# Nanobody design against a bacterial HicB-like antitoxin domain protein

Target, a bacterial HicB-like antitoxin domain-containing protein: MNYKAVIHPEPDGGFWGEIPALAGCYSQGETVEELMVNLREAATGYLEVLRAEGRTPDPEVQILELAV

Starting nanobody (VHH), numbered sequentially along the chain: QVQLVESGGGVVQTGDSLMLSCTVSGHISGIISEGWFRQTPRKQREFVAAIYSFSGRTIYGNSVKGRFTVSRDNAKNMVYLRMNSLKPEDTAVYFCAVTAQERDSSGRPRIYAYWGQGTQVTVSS

Every structure and effect described here comes from computational prediction, and none has been measured.

Step 1. Status of I to F at position 32 together with F to N at position 54: predicted affinity is diminished versus the starting design. The pair puts an aromatic ring into CDR1 and trades one in CDR2 for a small polar amide. Neither design has a reliably modelled position on the target, so contacts cannot explain the drop, and it cannot be assigned to either replacement. Both are discarded.

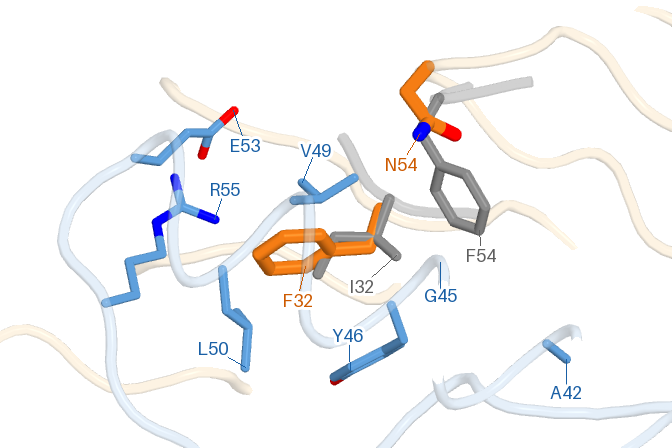
I to F at position 32 and F to N at position 54 with target G45, Y46, V49 and L50, with old side chains in gray, new ones in orange and target residues in blue. Each close-up shows one of several predicted models, with close polar atoms joined by dashes; a bond that most other predictions lack is treated as absent in the text.

Step 2. Grafting S to N at position 33 onto the starting design loosens its predicted grip on the target. This CDR1 residue stays polar, but its hydroxyl becomes a bulkier amide with different hydrogen-bonding geometry. The binding pose is uncertain before and after, so the cause is unknown. S33 stays.

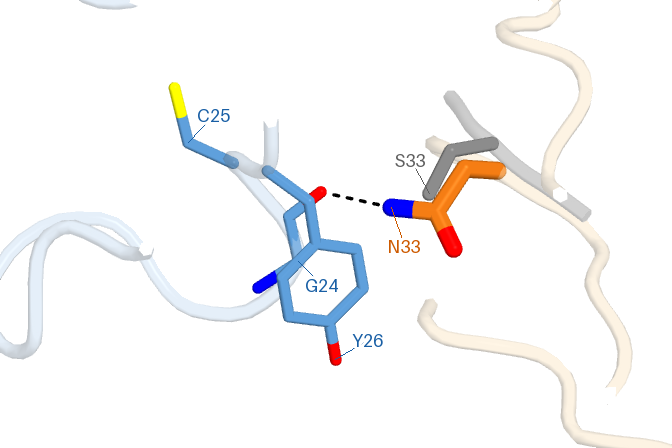
S to N at position 33, with target G24, C25 and Y26.

Step 3. The variant with I to F at position 111 is built from the starting design, and is predicted to be the weaker binder. A branched aliphatic side chain in CDR3 becomes a larger, flat ring. Both are hydrophobic, so size or shape may matter, but there is no dependable model of the interface to check this against. I111 is kept.

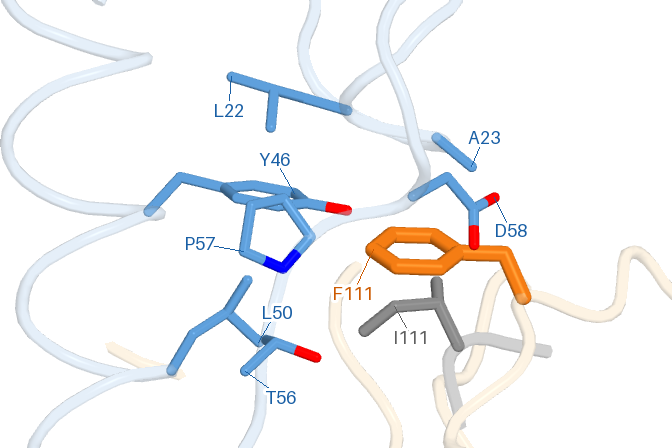
I to F at position 111, with target L22, A23, Y46 and L50.

Step 4. Carrying T to L at position 99, the nanobody is predicted to underperform the starting design in binding the target. The replacement removes a hydroxyl from CDR3 and adds hydrophobic bulk. The placement on the target remains unresolved, which leaves the result unexplained, and leucine is not carried forward.

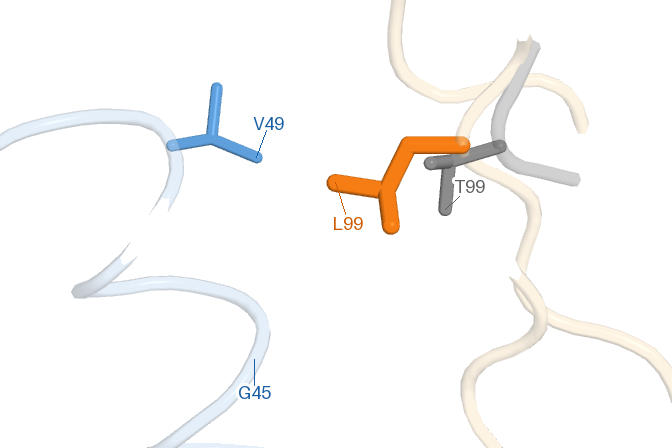
T to L at position 99, with the old binder laid onto the new pose and target G45 and V49 drawn.

Step 5. With I to L at position 32, the complex is predicted to hold about as well as before. This CDR1 replacement keeps size and hydrophobicity and only moves the branch point. Since neither design docks convincingly, the tie says little about the position. The starting design remains the best so far.

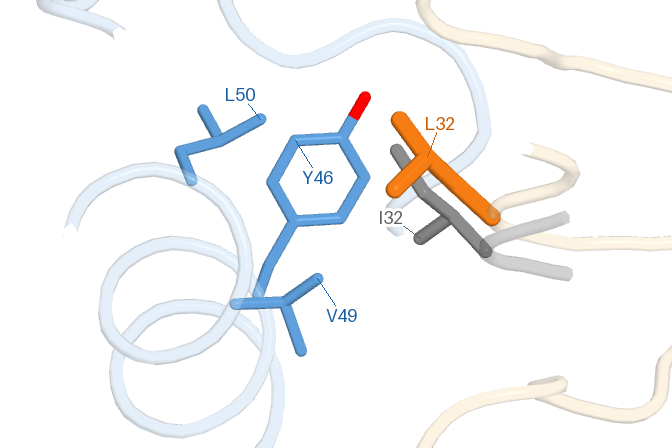
I to L at position 32, with target Y46, V49 and L50.

Step 6. Status of F to S at position 54: predicted affinity is diminished versus the starting design. CDR2 loses a large nonpolar surface and gains a small hydroxyl. This result and step 1 are both consistent with a use for the ring, although only this step isolates the position and no contacts can be trusted in either. F54 stays.

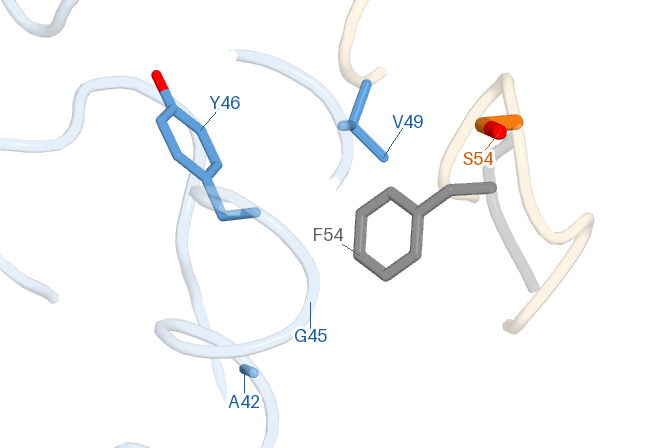
F to S at position 54, with target A42, G45, Y46 and V49.

Step 7. Grafting Y to M at position 52 and T to E at position 99 onto the starting design loosens its predicted grip. CDR2 exchanges an aromatic ring and its hydroxyl for a flexible thioether, while CDR3 gains a negative charge. The pose is still uncertain, and either replacement or both could be responsible. Neither is kept.

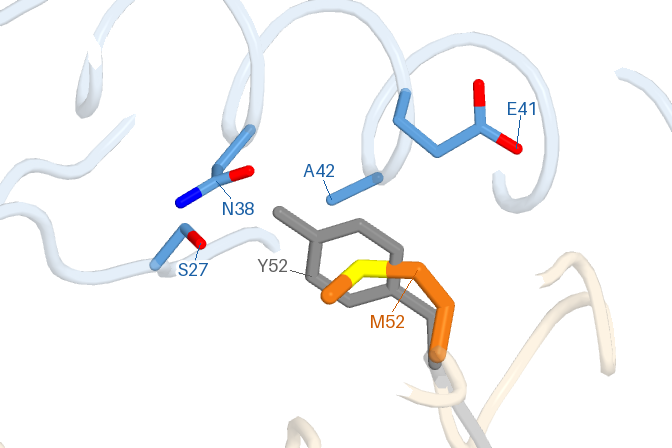
Y to M at position 52, with the old binder laid onto the new pose and target S27, N38, E41 and A42 drawn.

Step 8. The variant with A to M at position 50 is built from the starting design, and is predicted to be neither clearly stronger nor weaker. The alanine in CDR2 has no contacts that can be assigned, whereas the methionine is modelled against target Y26, on a strand. Methionine generally sits well on an aromatic ring, but here the contact brings no evident gain. The design keeps A50.

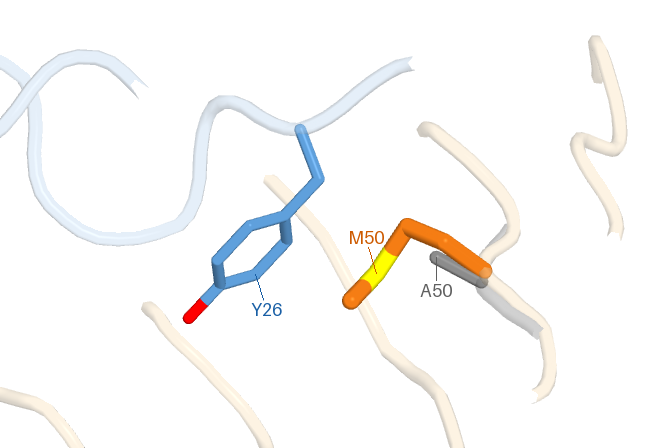
A to M at position 50, with target Y26.

Step 9. Carrying S to Y at position 33 and Q to F at position 101, the nanobody is predicted to underperform the starting design. Polar residues in CDR1 and CDR3 both give way to bulky aromatics. With no trustworthy pose for either design, their separate effects cannot be read, and the pair is dropped.

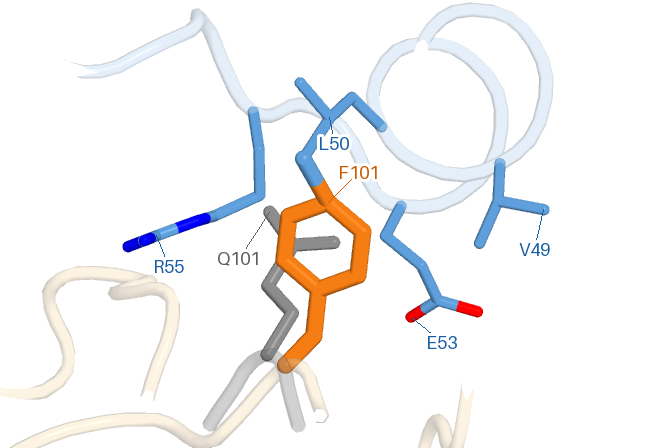
Q to F at position 101, with target V49, L50, E53 and R55.

Step 10. Owing to Q to V at position 101, the predicted complex strengthens greatly. The glutamine design has no settled place on the target, but the variant does, with V101 in CDR3 resting against target L50 and E53 on a helix. A short, branched, nonpolar side chain plausibly suits the leucine and the aliphatic stem of the glutamate better than a long, flexible amide. The whole interface becomes defined at once, so the gain may reach beyond this local contact. The variant becomes the best design so far.

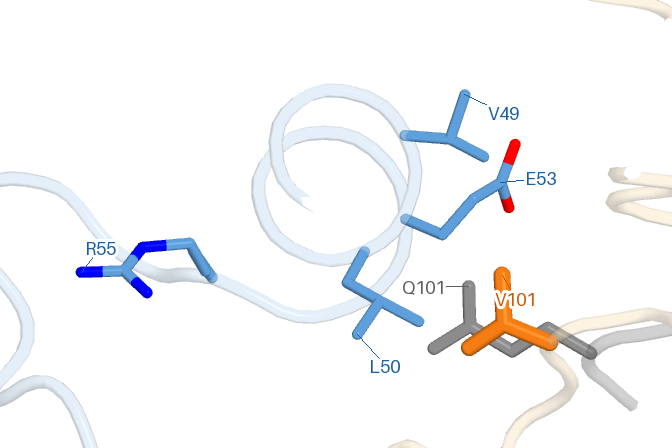
Q to V at position 101, with target V49, L50, E53 and R55.

Step 11. Status of I to L at position 32, now alongside V101: predicted affinity is diminished versus the best design so far. I32 lies against target Y46, and L32 keeps that contact while also reaching target V49. Elsewhere, binder E46 and S63 come to touch target P11 and D12, respectively. These added contacts do not explain the loss. The same replacement made little difference in step 5, so its effect appears to depend on the rest of the design. I32 stays.

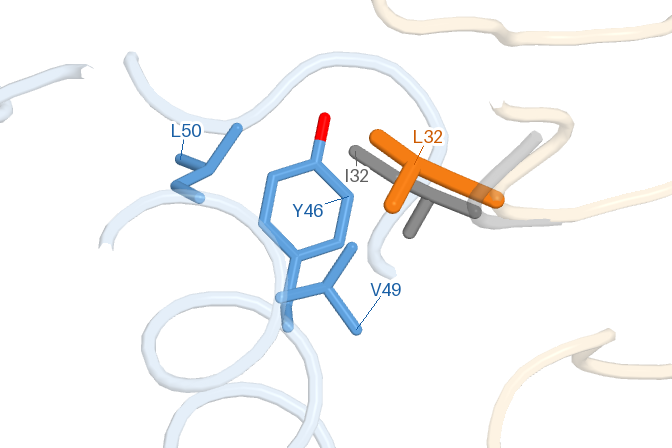
I to L at position 32, with target Y46, V49 and L50.

Step 12. Grafting Y to G at position 52 onto the best design so far greatly loosens its predicted grip. Y52 in CDR2 hydrogen-bonds to the backbone of target Y26 and leans on target A42, bridging a strand and a helix. Glycine has no side chain for either job and makes the loop more flexible, and the variant no longer has a well-defined pose. The tyrosine is probably an anchor, and it is retained.

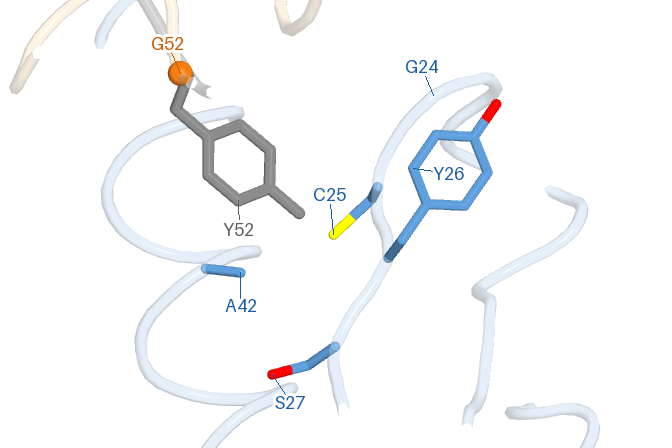
Y to G at position 52, with the variant laid onto the earlier design's pose and target C25, Y26, S27 and A42 drawn.

Step 13. The variant with I to M at position 111 is built from the best design so far, and is predicted to be the weaker binder. I111 in CDR3 sits against target L50, while M111 leaves it for target A23 and Y46. Together with the phenylalanine of step 3, this suggests that being hydrophobic is not enough, and that the compact, branched shape of isoleucine fits this patch better. I111 stays.

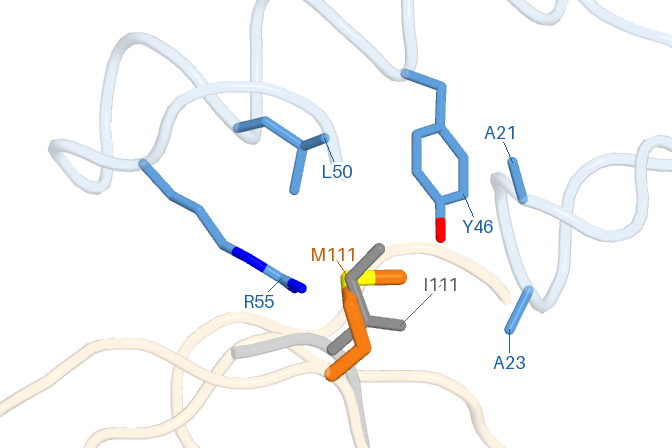
I to M at position 111, with target A23, Y46 and L50.

Step 14. Carrying G to R at position 30 and T to S at position 99, the nanobody is predicted to outperform the best design so far. In CDR1, G30 only grazes target E53, whereas R30 lies along target V49 and E53 and forms a salt bridge with the glutamate. In CDR3, T99 rests on the target loop at A23 and G24, whereas S99 hydrogen-bonds to the backbone of target A23 and to target Y46. Binder V101 loses its contact with target L50. The charge pairing and the new hydrogen bonds are both plausible sources of the gain, but this step cannot separate them. Both replacements are carried forward.

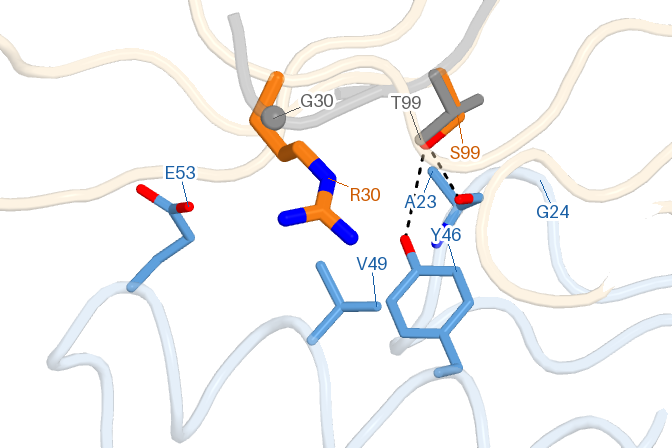
G to R at position 30 and T to S at position 99, with target A23, G24, Y46, V49 and E53.

Step 15. Owing to R to N at position 110, the predicted complex strengthens. This CDR3 residue makes only glancing contact with target R55, in a loop, both before and after, so the contacts do not account for the gain. One possibility is that a neutral amide relieves repulsion between the nearby arginines. N110 joins the best design so far.

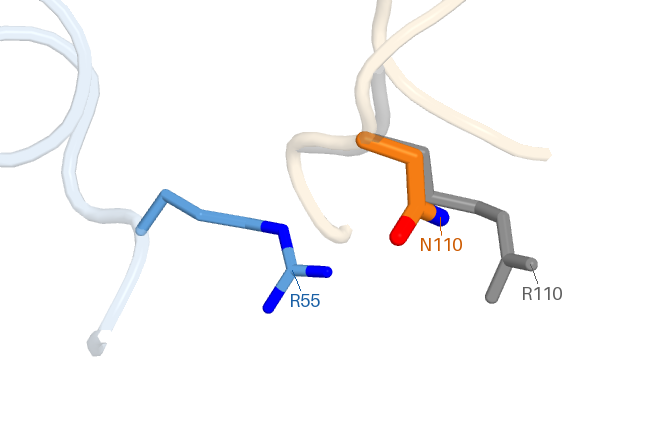
R to N at position 110, with target R55.

Step 16. Status of S to T at position 99 together with N to R at position 110: predicted affinity is diminished versus the best design so far. T99 returns to resting on target A23 and G24, without the serine's hydrogen bonds, and R110 again puts a positive charge at the edge of target R55. Elsewhere, binder R103 gains a salt bridge with target E53, while binder E46 comes close to the like-charged target E10. The loss agrees with step 15, but the share due to position 99 is unknown. S99 and N110 both stay.

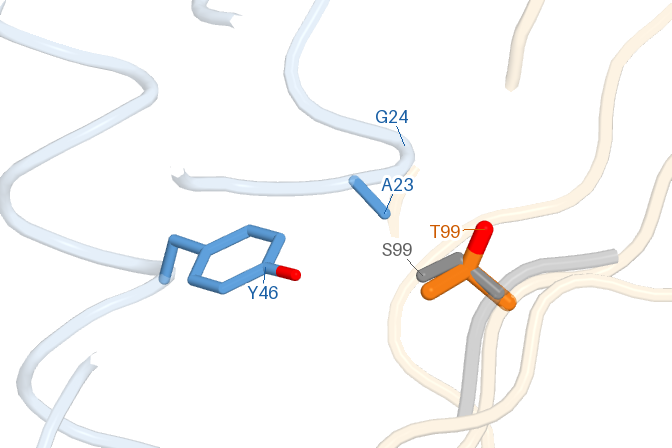
S to T at position 99, with target A23, G24 and Y46.

Step 17. Grafting S to N at position 99 onto the best design so far loosens its predicted grip. N99 gives up the hydrogen bonds to the backbone of target A23 and to target Y46. It instead rests on target A23 and G24 and hydrogen-bonds to target Y26. Polarity alone evidently does not suffice, and the site probably suits a hydroxyl on the smallest possible side chain. That reading also fits the designs with threonine, leucine and glutamate here. S99 is retained.

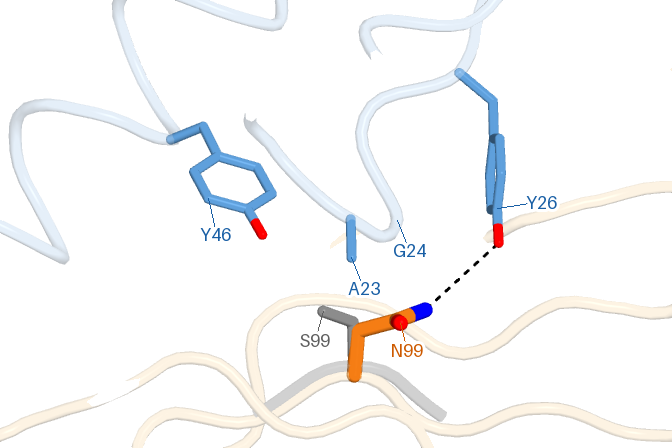
S to N at position 99, with target A23, G24, Y26 and Y46.

The best design overall is the one from step 15, which is predicted to bind far better than the start and has a confidently modelled interface. It carries G to R at position 30, T to S at position 99, Q to V at position 101 and R to N at position 110.

Final sequence: QVQLVESGGGVVQTGDSLMLSCTVSGHISRIISEGWFRQTPRKQREFVAAIYSFSGRTIYGNSVKGRFTVSRDNAKNMVYLRMNSLKPEDTAVYFCAVSAVERDSSGRPNIYAYWGQGTQVTVSS

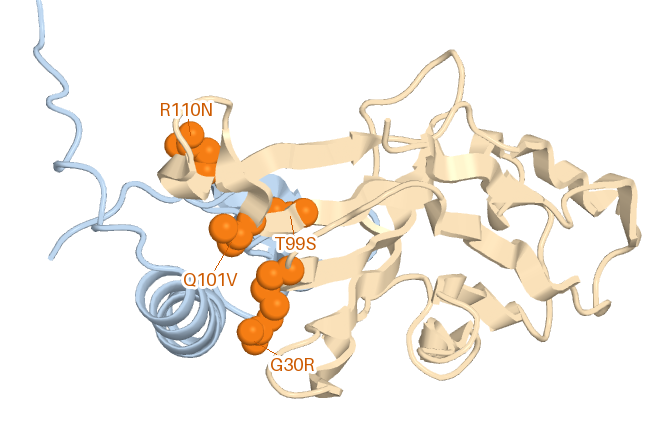
The whole final complex, with the target in pale blue, the binder in pale orange and the side chains that differ from the start as orange spheres.

Against the target's helical face, the predictions favor well-fitted nonpolar side chains. Valine at binder position 101, beside target E53, gives the largest predicted gain. Isoleucine suits position 32, against target Y46, and position 111, against target L22, Y46 and L50. An aromatic ring at position 54 covers target G45, Y46 and V49.

Along the target's stretch from A23 to Y26, the predictions favor side chains that hydrogen-bond to the backbone: tyrosine at binder position 52, and serines at 33 and 99. Near target E53 and R55, they favor a neutral residue at position 110 and are consistent with a positive one at 30, although R30 is never tested alone.

The rest of the modelled interface is largely untested. Binder framework residues F37 and F47 cover target W16 and Y26. Binder R57 and K65 form salt bridges with target E41 and E30, respectively, and binder N62 hydrogen-bonds around target E10, G13, Q28 and E30. Binder R103 and P109 hold the target's E53 to R55 segment.

The predictions argue against stripping the rings from binder positions 52 and 54, enlarging the serines at 33 and 99, exchanging the isoleucines for the other hydrophobic shapes tried, or placing arginine at 110. An added contact is not in itself a reason to expect tighter binding, as M50 and L32 show.